The target is a co-chaperone DjlA N-terminal domain-containing protein from Erysipelotrichaceae.

Target sequence: MDDQEKRAYAEAILYAANRETGVSSSEFDYFEDFCRKQQMSGEEMREISAEITEGSRTLSEILCSIQNPESQRRLLYDLACMCDTDAGISETELQFLNEVSQMLKIDERTSKEIIRIAQALTMLERQRDRLISGEE

Starting nanobody, numbered sequentially along the chain: EVQLVESGGGVVQPGGSLRLSCVASRITDSADWRAWYRQTPGNQRDWLATIFSDGFTFYADSVKGRFTVSRDNAKNTVYLQMNSLRPEDTALYYCRDFDSDYWGQGTLVTVSS

The predicted pose of the binder on its target:
Amino acid sequence: MDDQEKRAYAEAILYAANRETGVSSSEFDYFEDFCRKQQMSGEEMREISAEITEGSRTLSEILCSIQNPESQRRLLYDLACMCDTDAGISETELQFLNEVSQMLKIDERTSKEIIRIAQALTMLERQRDRLISGEE
Amino acid sequence: EVQLVESGGGVVQPGGSLRLSCVASRITDSADWRAWYRQTPGNQRDWLATIFSDGFTFYADSVKGRFTVSRDNAKNTVYLQMNSLRPEDTALYYCRDFDSDYWGQGTLVTVSS
């Protein structure tokens, strides 16, 4: 993933987190983790945070910078994982994921499978964590 | 090598205010940023706010409008002003340095009548 795609990817994550009620702790953790793994600088993160807060780029503009098909499918997966809370993916979140998929030109069958896989994996991760911690 | 020391915690009534401080033992880079987190027993640490080296701030939805983060670079200090405190804000509050990934030891805030 080149630097332009890395930045657009991080922008998409934070855009998705900020779209309704603002960024939750878990959503910020997702954004921070991505930025850390991609070795993005604090200055880049500051610029992205300001850009998303100010609304200076649209979702369409952000997604247009992600042209690698693997990156596009990975992004849909990551966004689905971020949306999938204990209560599942809400109807409004599913509409958002479908909008993203359409903008990325991912075919409907592939999109549904990516979202289904994201839900299955996050469910299993939560079950694992509950068993290890001893919580219900 | 960087050490962070939080202070300013204490007991306060609901609706009250507290100001927390986070002092770094060494000068951090201008590109560094610090964040405040809190933790209740048995739970993971929750991110609250981030302040970047140039003073730009970013807040979690849960505290936006009630908490304000600021910094004094000459003193290597970051502050968290907490207003309109609620019993749910009772927690151990941590300062974190993102670039070097250091955490402080925490300062306890108790909001109770």
């Amino acid at each position: 993933m080149d630097d332009q795609e890395k930045r657009a990817y991080a922008e998409a994550i934070l855009y998705a987190a900020n779209r309704e009620t603002g960024v939750s702790s878990s959503e910020f953790d997702y954004f921070e983790d991505f930025c850390r793994k991609q070795q993005m600088s604090g200055e880049e993160m500051r610029e992205i945070s300001a850009e998303i807060t100010e609304g200076s780029r649209t979702l369409s503009e952000i997604l247009c910078s992600i042209q690698n098909p693997e990156s596009q499918r990975r992004l849909l997966y990551d966004l689905a994982c971020m949306c999938d809370t204990d209560a599942g993916i809400s109807e409004t979140e599913l509409q958002f994921l479908n909008e993203v998929s359409q903008m990325l030109k991912i075919d409907e069958r592939t999109s549904k499978e990516i979202i289904r896989i994201a839900q299955a994996l996050t469910m299993l991760e939560r079950q694992r964590d509950r068993l290890i911690s001893g919580e219900e | 090598e960087v050490q962070l020391v939080e202070s300013g915690g204490g007991v306060v009534q609901p609706g009250g205010s507290l100001r927390l401080s986070c002092v770094a033992s060494r000068i951090t880079d201008s590109a560094d940023w610090r964040a405040w987190y809190r933790q209740t027993p048995g739970n993971q640490r929750d991110w609250l706010a981030t302040i970047f080296s140039d003073g730009f701030t970013f807040y979690a939805d849960s505290v936006k409008g009630r908490f304000t983060v600021s910094r004094d670079n000459a003193k290597n200090t970051v502050y968290l002003q907490m207003n309109s405190l609620r019993p749910e804000d009772t927690a151990l509050y941590y300062c974190r340095d993102f670039d070097s990934d250091y955490w402080g030891q925490g300062t306890l805030v108790t909001v109770s009548s």

All structures and binding effects here are computed and would need confirming by experiment.

The first mutant, F to Q at position 52, is predicted to bind far more weakly than the starting nanobody. In CDR2, F52 rests against target M45 and R46, whereas the glutamine version yields no reliable bound model. This suggests the site needs a broad, nonpolar ring. The start remains the working design.

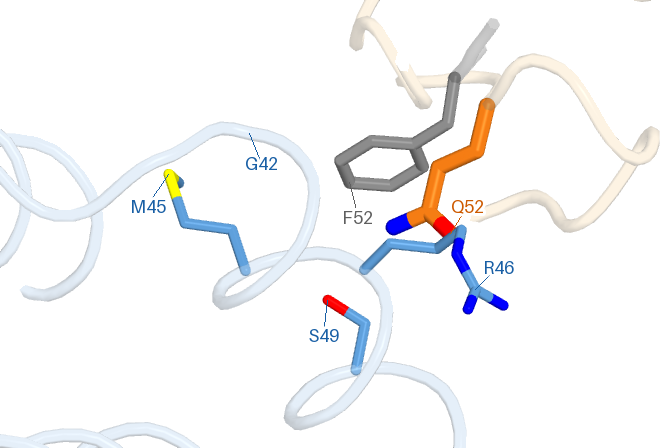
F to Q at position 52 beside target M45 and R46, with the old side chain gray, the new one orange and target residues blue. Only one of the repeated predictions is pictured each time, with dashes for its possible hydrogen bonds; only those that persist from model to model count as bonds in the text.

Combining F to W at position 98 with S to T at position 100 shows improved predicted binding. In CDR3, W98 keeps the phenylalanine's contacts with target E32, R36 and M45 and also reaches G42. Position 100 makes no lasting contact either way, so the larger ring is the likelier contributor, though it is not tested alone. Both mutations enter the working design.

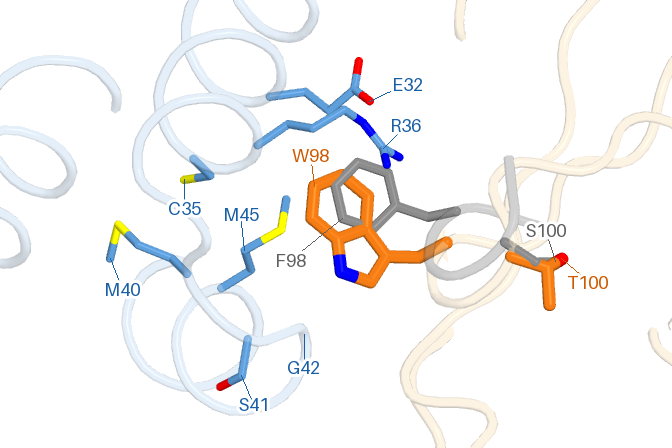
F to W at position 98 and S to T at position 100, with target E32, R36, G42 and M45.

Modeled next is W to N at position 98, which appears to impair binding severely. Asparagine holds none of the tryptophan's contacts, and binder W33 and W47 lose touch with target M45 and V23, respectively. A short, polar side chain probably cannot span this patch. W98 stays.

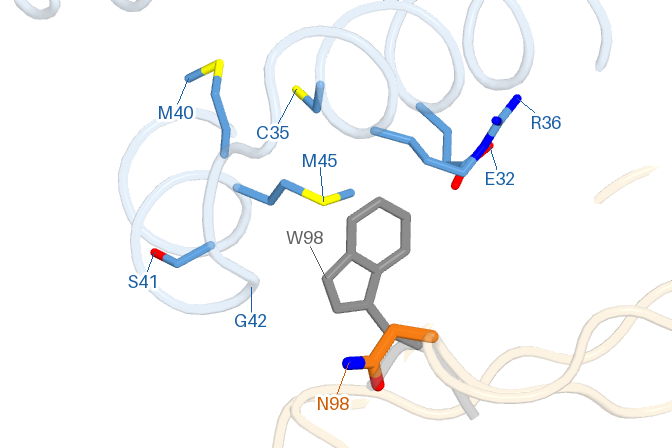
W to N at position 98, with target E32, R36, G42 and M45.

Next to the working design, a mutant with S to D at position 30, A to D at position 31 and F to L at position 58 is predicted to bind better. In CDR1, D30 stays off the target and D31 only grazes target G42 and E43. In CDR2, L58 keeps target F28 but gives up the phenylalanine's contacts with L14, V23 and S49. The contacts do not explain the gain. All three mutations carry forward.

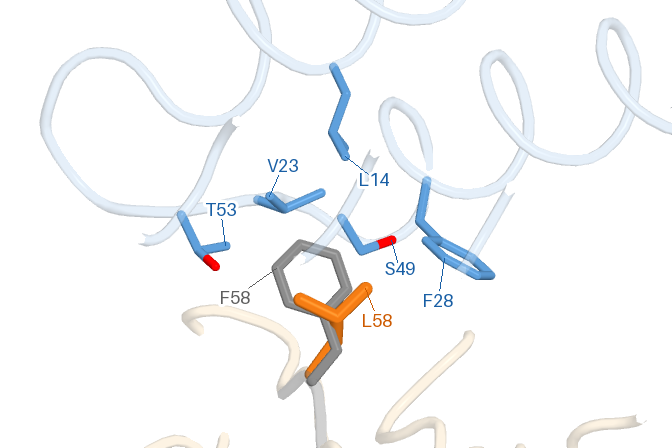
F to L at position 58, with target L14, V23, F28 and S49.

With D to Y at position 32, predicted recognition of the target is poorer than in the working design. The CDR1 aspartate has no stable contact, while tyrosine settles against target G42 and E43, and binder W98 gains contacts with target C35 and M40. Despite these additions the design fares worse, for no evident reason, and D32 is kept.

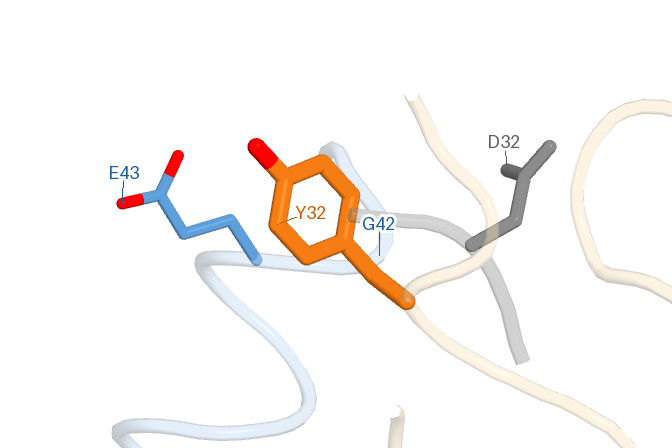
D to Y at position 32, with target G42 and E43.

Evaluated together, L to F at position 58, W to F at position 98 and D to T at position 101 give much weaker predicted binding. F58 regains target L14 and V23, but F98 no longer covers target E32. In CDR3, T101 loses the aspartate's packing and salt bridge with target R36. The thinner CDR3 contact may be responsible, although the mutations cannot be separated. None is kept.

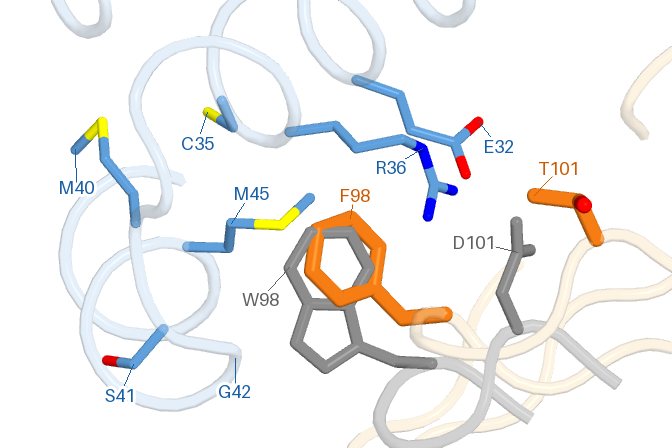
W to F at position 98 and D to T at position 101, with target E32, R36 and M45.

The mutant with D to N at position 54 and F to A at position 56 shows sharply reduced predicted binding. Neutral N54 gives up a salt bridge to target R46 and hardly reaches it. Alanine loses the ring's contacts with target R46, S49 and A50. Two CDR2 holds on the same arginine go at once, plausibly explaining the large drop. The working design is unchanged.

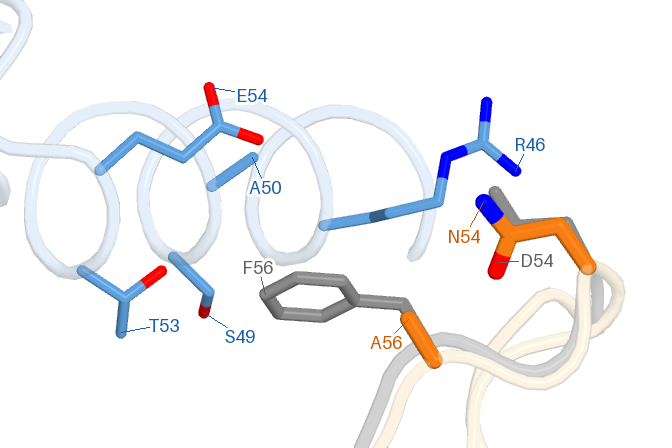
F to A at position 56 and D to N at position 54, with target R46, S49 and A50.

Modeling F to Y at position 52, L to I at position 58 and D to E at position 101 suggests impaired binding. Y52 keeps the ring's packing and adds a hydrogen bond to target S49, while I58 touches target F28 and T53. E101, despite retaining the negative charge, loses target R36, and binder R96 loses its salt bridge to target E32. These losses may outweigh the additions. The set is dropped.

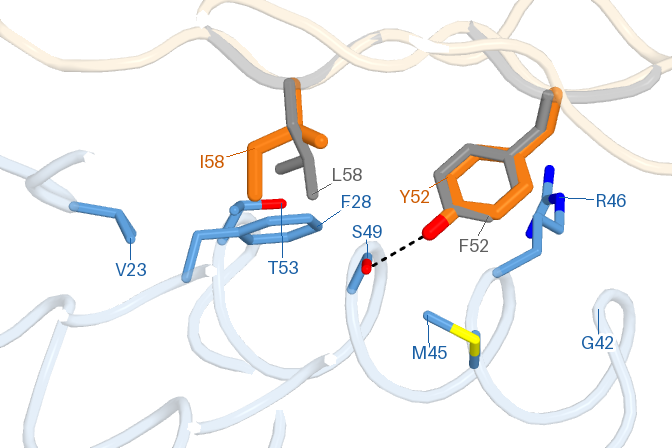
F to Y at position 52 and L to I at position 58, with target F28, M45, R46, S49 and T53.

Against the working design, the mutant with W to T at position 33 is predicted to bind better. The CDR1 tryptophan lies against target F28, E32 and M45, whereas threonine merely brushes G42. Meanwhile, binder D31 gains hydrogen bonds to the backbone of target G42 and E43. Removing bulk may let the loop sit more comfortably against the target. T33 joins the working design.

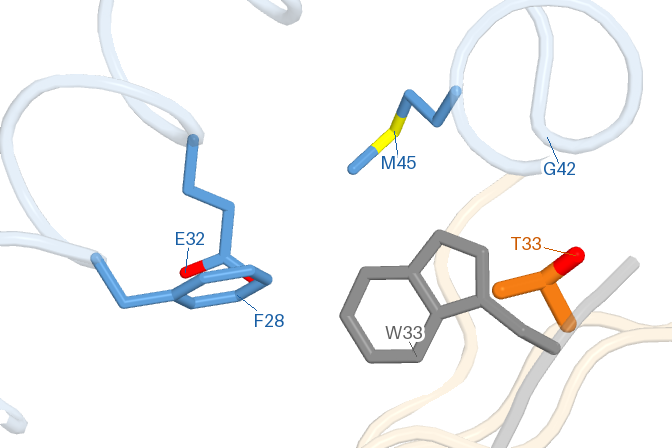
W to T at position 33, with target F28, E32, G42 and M45.

With D to R at position 31, T to R at position 50 and Y to P at position 59, modeled recognition is poorer. R31 loses the aspartate's backbone hydrogen bonds. In CDR2, R50 goes beyond threonine's light touch on target F28, reaching M45 and forming a salt bridge with E32. Position 59 only skims target V23 either way. Crowding by R50 or backbone strain from proline could contribute, but neither is isolated. All three are discarded.

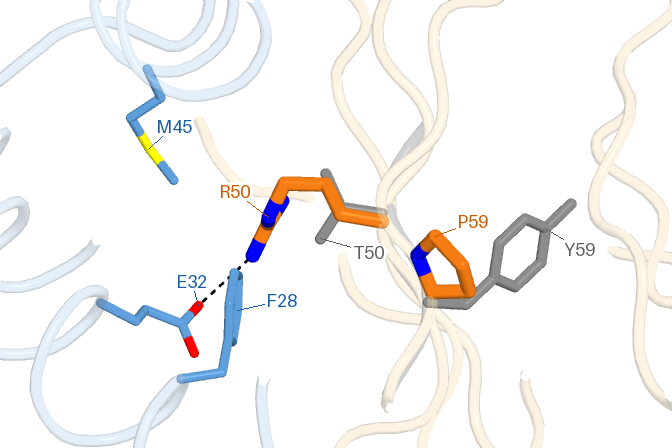
T to R at position 50 and Y to P at position 59, with target F28, E32 and M45.

Evaluated as a set, L to F at position 58, W to Y at position 98 and D to T at position 101 are predicted to weaken binding. F58 again adds target L14 and V23. Y98 covers much of the tryptophan's patch and hydrogen-bonds to the backbone of target R36 and M40, but misses C35. The salt bridges from binder positions 96 and 101 both disappear. With the cause unresolved, the working design stands.

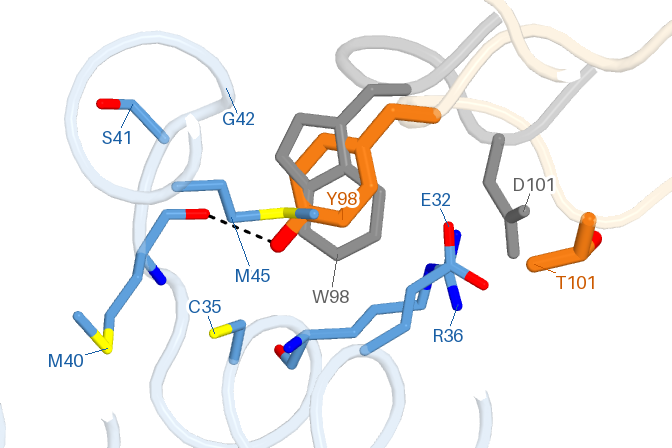
W to Y at position 98 and D to T at position 101, with target E32, C35, R36 and M40.

A mutant with D to E at position 54, R to N at position 96 and D to N at position 101 shows essentially unchanged predicted binding. Their salt bridges to target R46, E32 and R36, respectively, all vanish. However, N101 hydrogen-bonds to R36, binder S53 bonds to target E43 and R46, and replacing R96 removes a positive charge beside target R36. These changes may compensate, suggesting the bridges are replaceable. The mutations are not adopted.

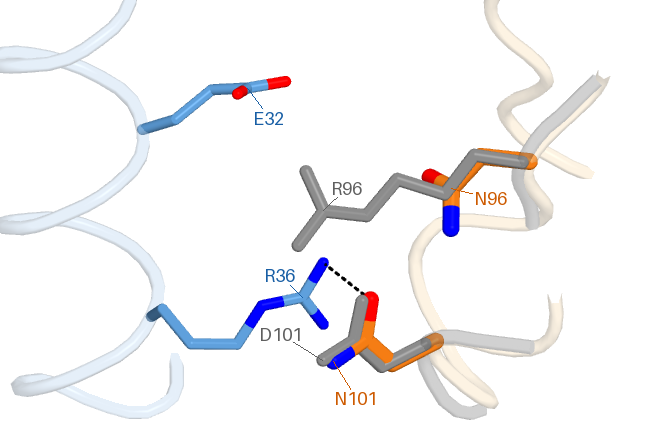
D to N at position 101 and R to N at position 96, with target E32 and R36.

Modeled alone, D to E at position 97 appears to leave binding about the same. Neither acid makes a lasting contact from this CDR3 position, so the extra length probably matters little, despite small shifts in other residues' contacts. D97 remains.

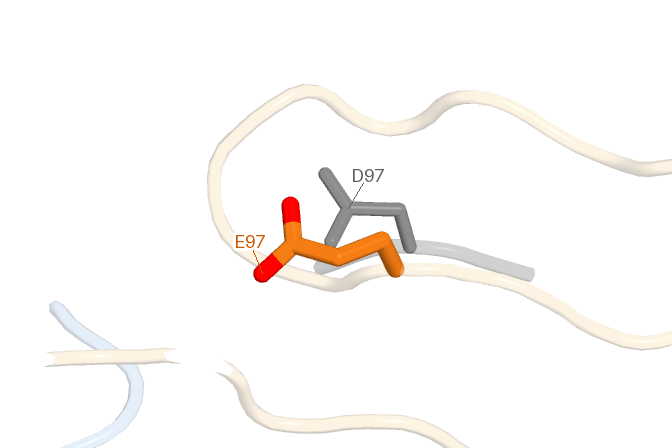
D to E at position 97, with no target residue near enough to draw.

Next to the working design, the mutant with D to Y at position 31 and D to N at position 97 is predicted to bind about equally well. Y31 trades hydrogen bonds to target G42 and E43 for packing against them, and N97 stays off the target. The D31 bonds therefore look dispensable, so they may not explain the earlier benefit of T33. Neither mutation is kept.

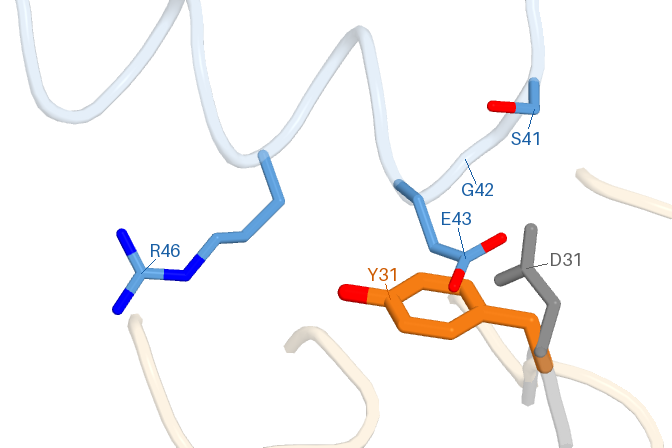
D to Y at position 31, with target G42 and E43.

With F to Y at position 52, Y to W at position 59 and R to S at position 96, predicted recognition roughly equals that of the working design. Y52 keeps target M45, R46 and S49, again hydrogen-bonding to S49, but loses G42. W59 still only grazes target V23. S96 sheds both the attraction to target E32 and the repulsion from R36, which may cancel. The working design stays as it is.

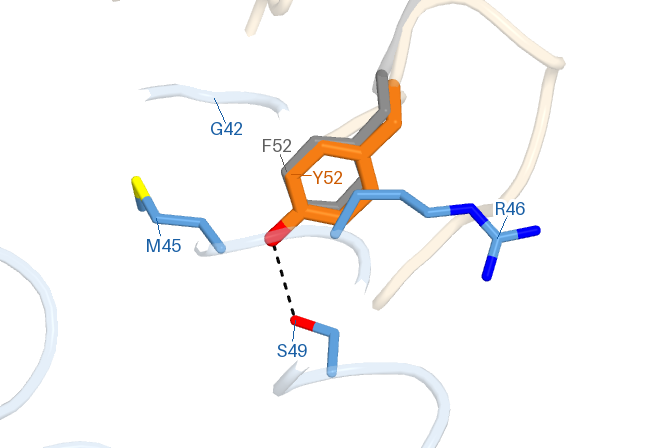
F to Y at position 52, with target G42, M45, R46 and S49.

The best design overall is the one reached with W to T at position 33. It also carries D30, D31, L58, W98 and T100, and is predicted to bind far better than the start, with a confidently modeled interface.

Final sequence: EVQLVESGGGVVQPGGSLRLSCVASRITDDDDTRAWYRQTPGNQRDWLATIFSDGFTLYADSVKGRFTVSRDNAKNTVYLQMNSLRPEDTALYYCRDWDTDYWGQGTLVTVSS

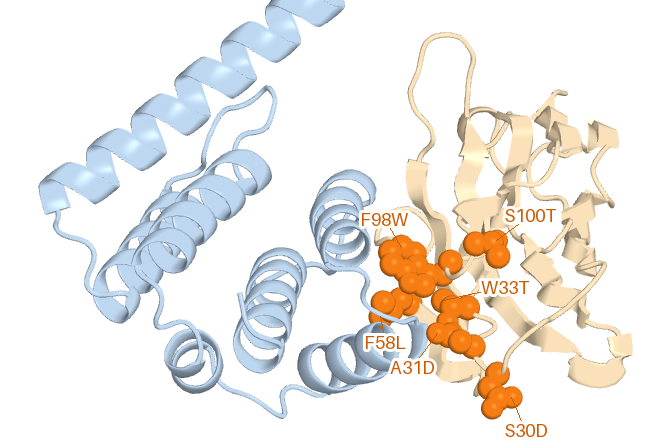
The whole final complex, with the target pale blue, the binder pale orange and side chains that differ from the start as orange spheres.

The predictions favor aromatic side chains laid across this target's helices: phenylalanine or perhaps tyrosine at binder position 52 against target M45 and R46, and tryptophan at 98 across target E32, C35, R36 and M45. F56 against target R46, S49 and A50 also looks valuable, though it is never changed alone. Threonine is preferred over tryptophan at 33, and the best design has leucine at 58 against target F28.

In the binder framework, Y37 hydrogen-bonds to target E32, W47 covers V23, S25 and F28, and D61 makes a backbone bond to V23, but these positions are untested. The salt bridges from binder D54, R96 and D101 appear replaceable, although mutants that lose all contact from position 101 fare worse. The predictions argue against glutamine at 52, asparagine at 98 and tyrosine at 32, and against assuming that more contacts mean a better design.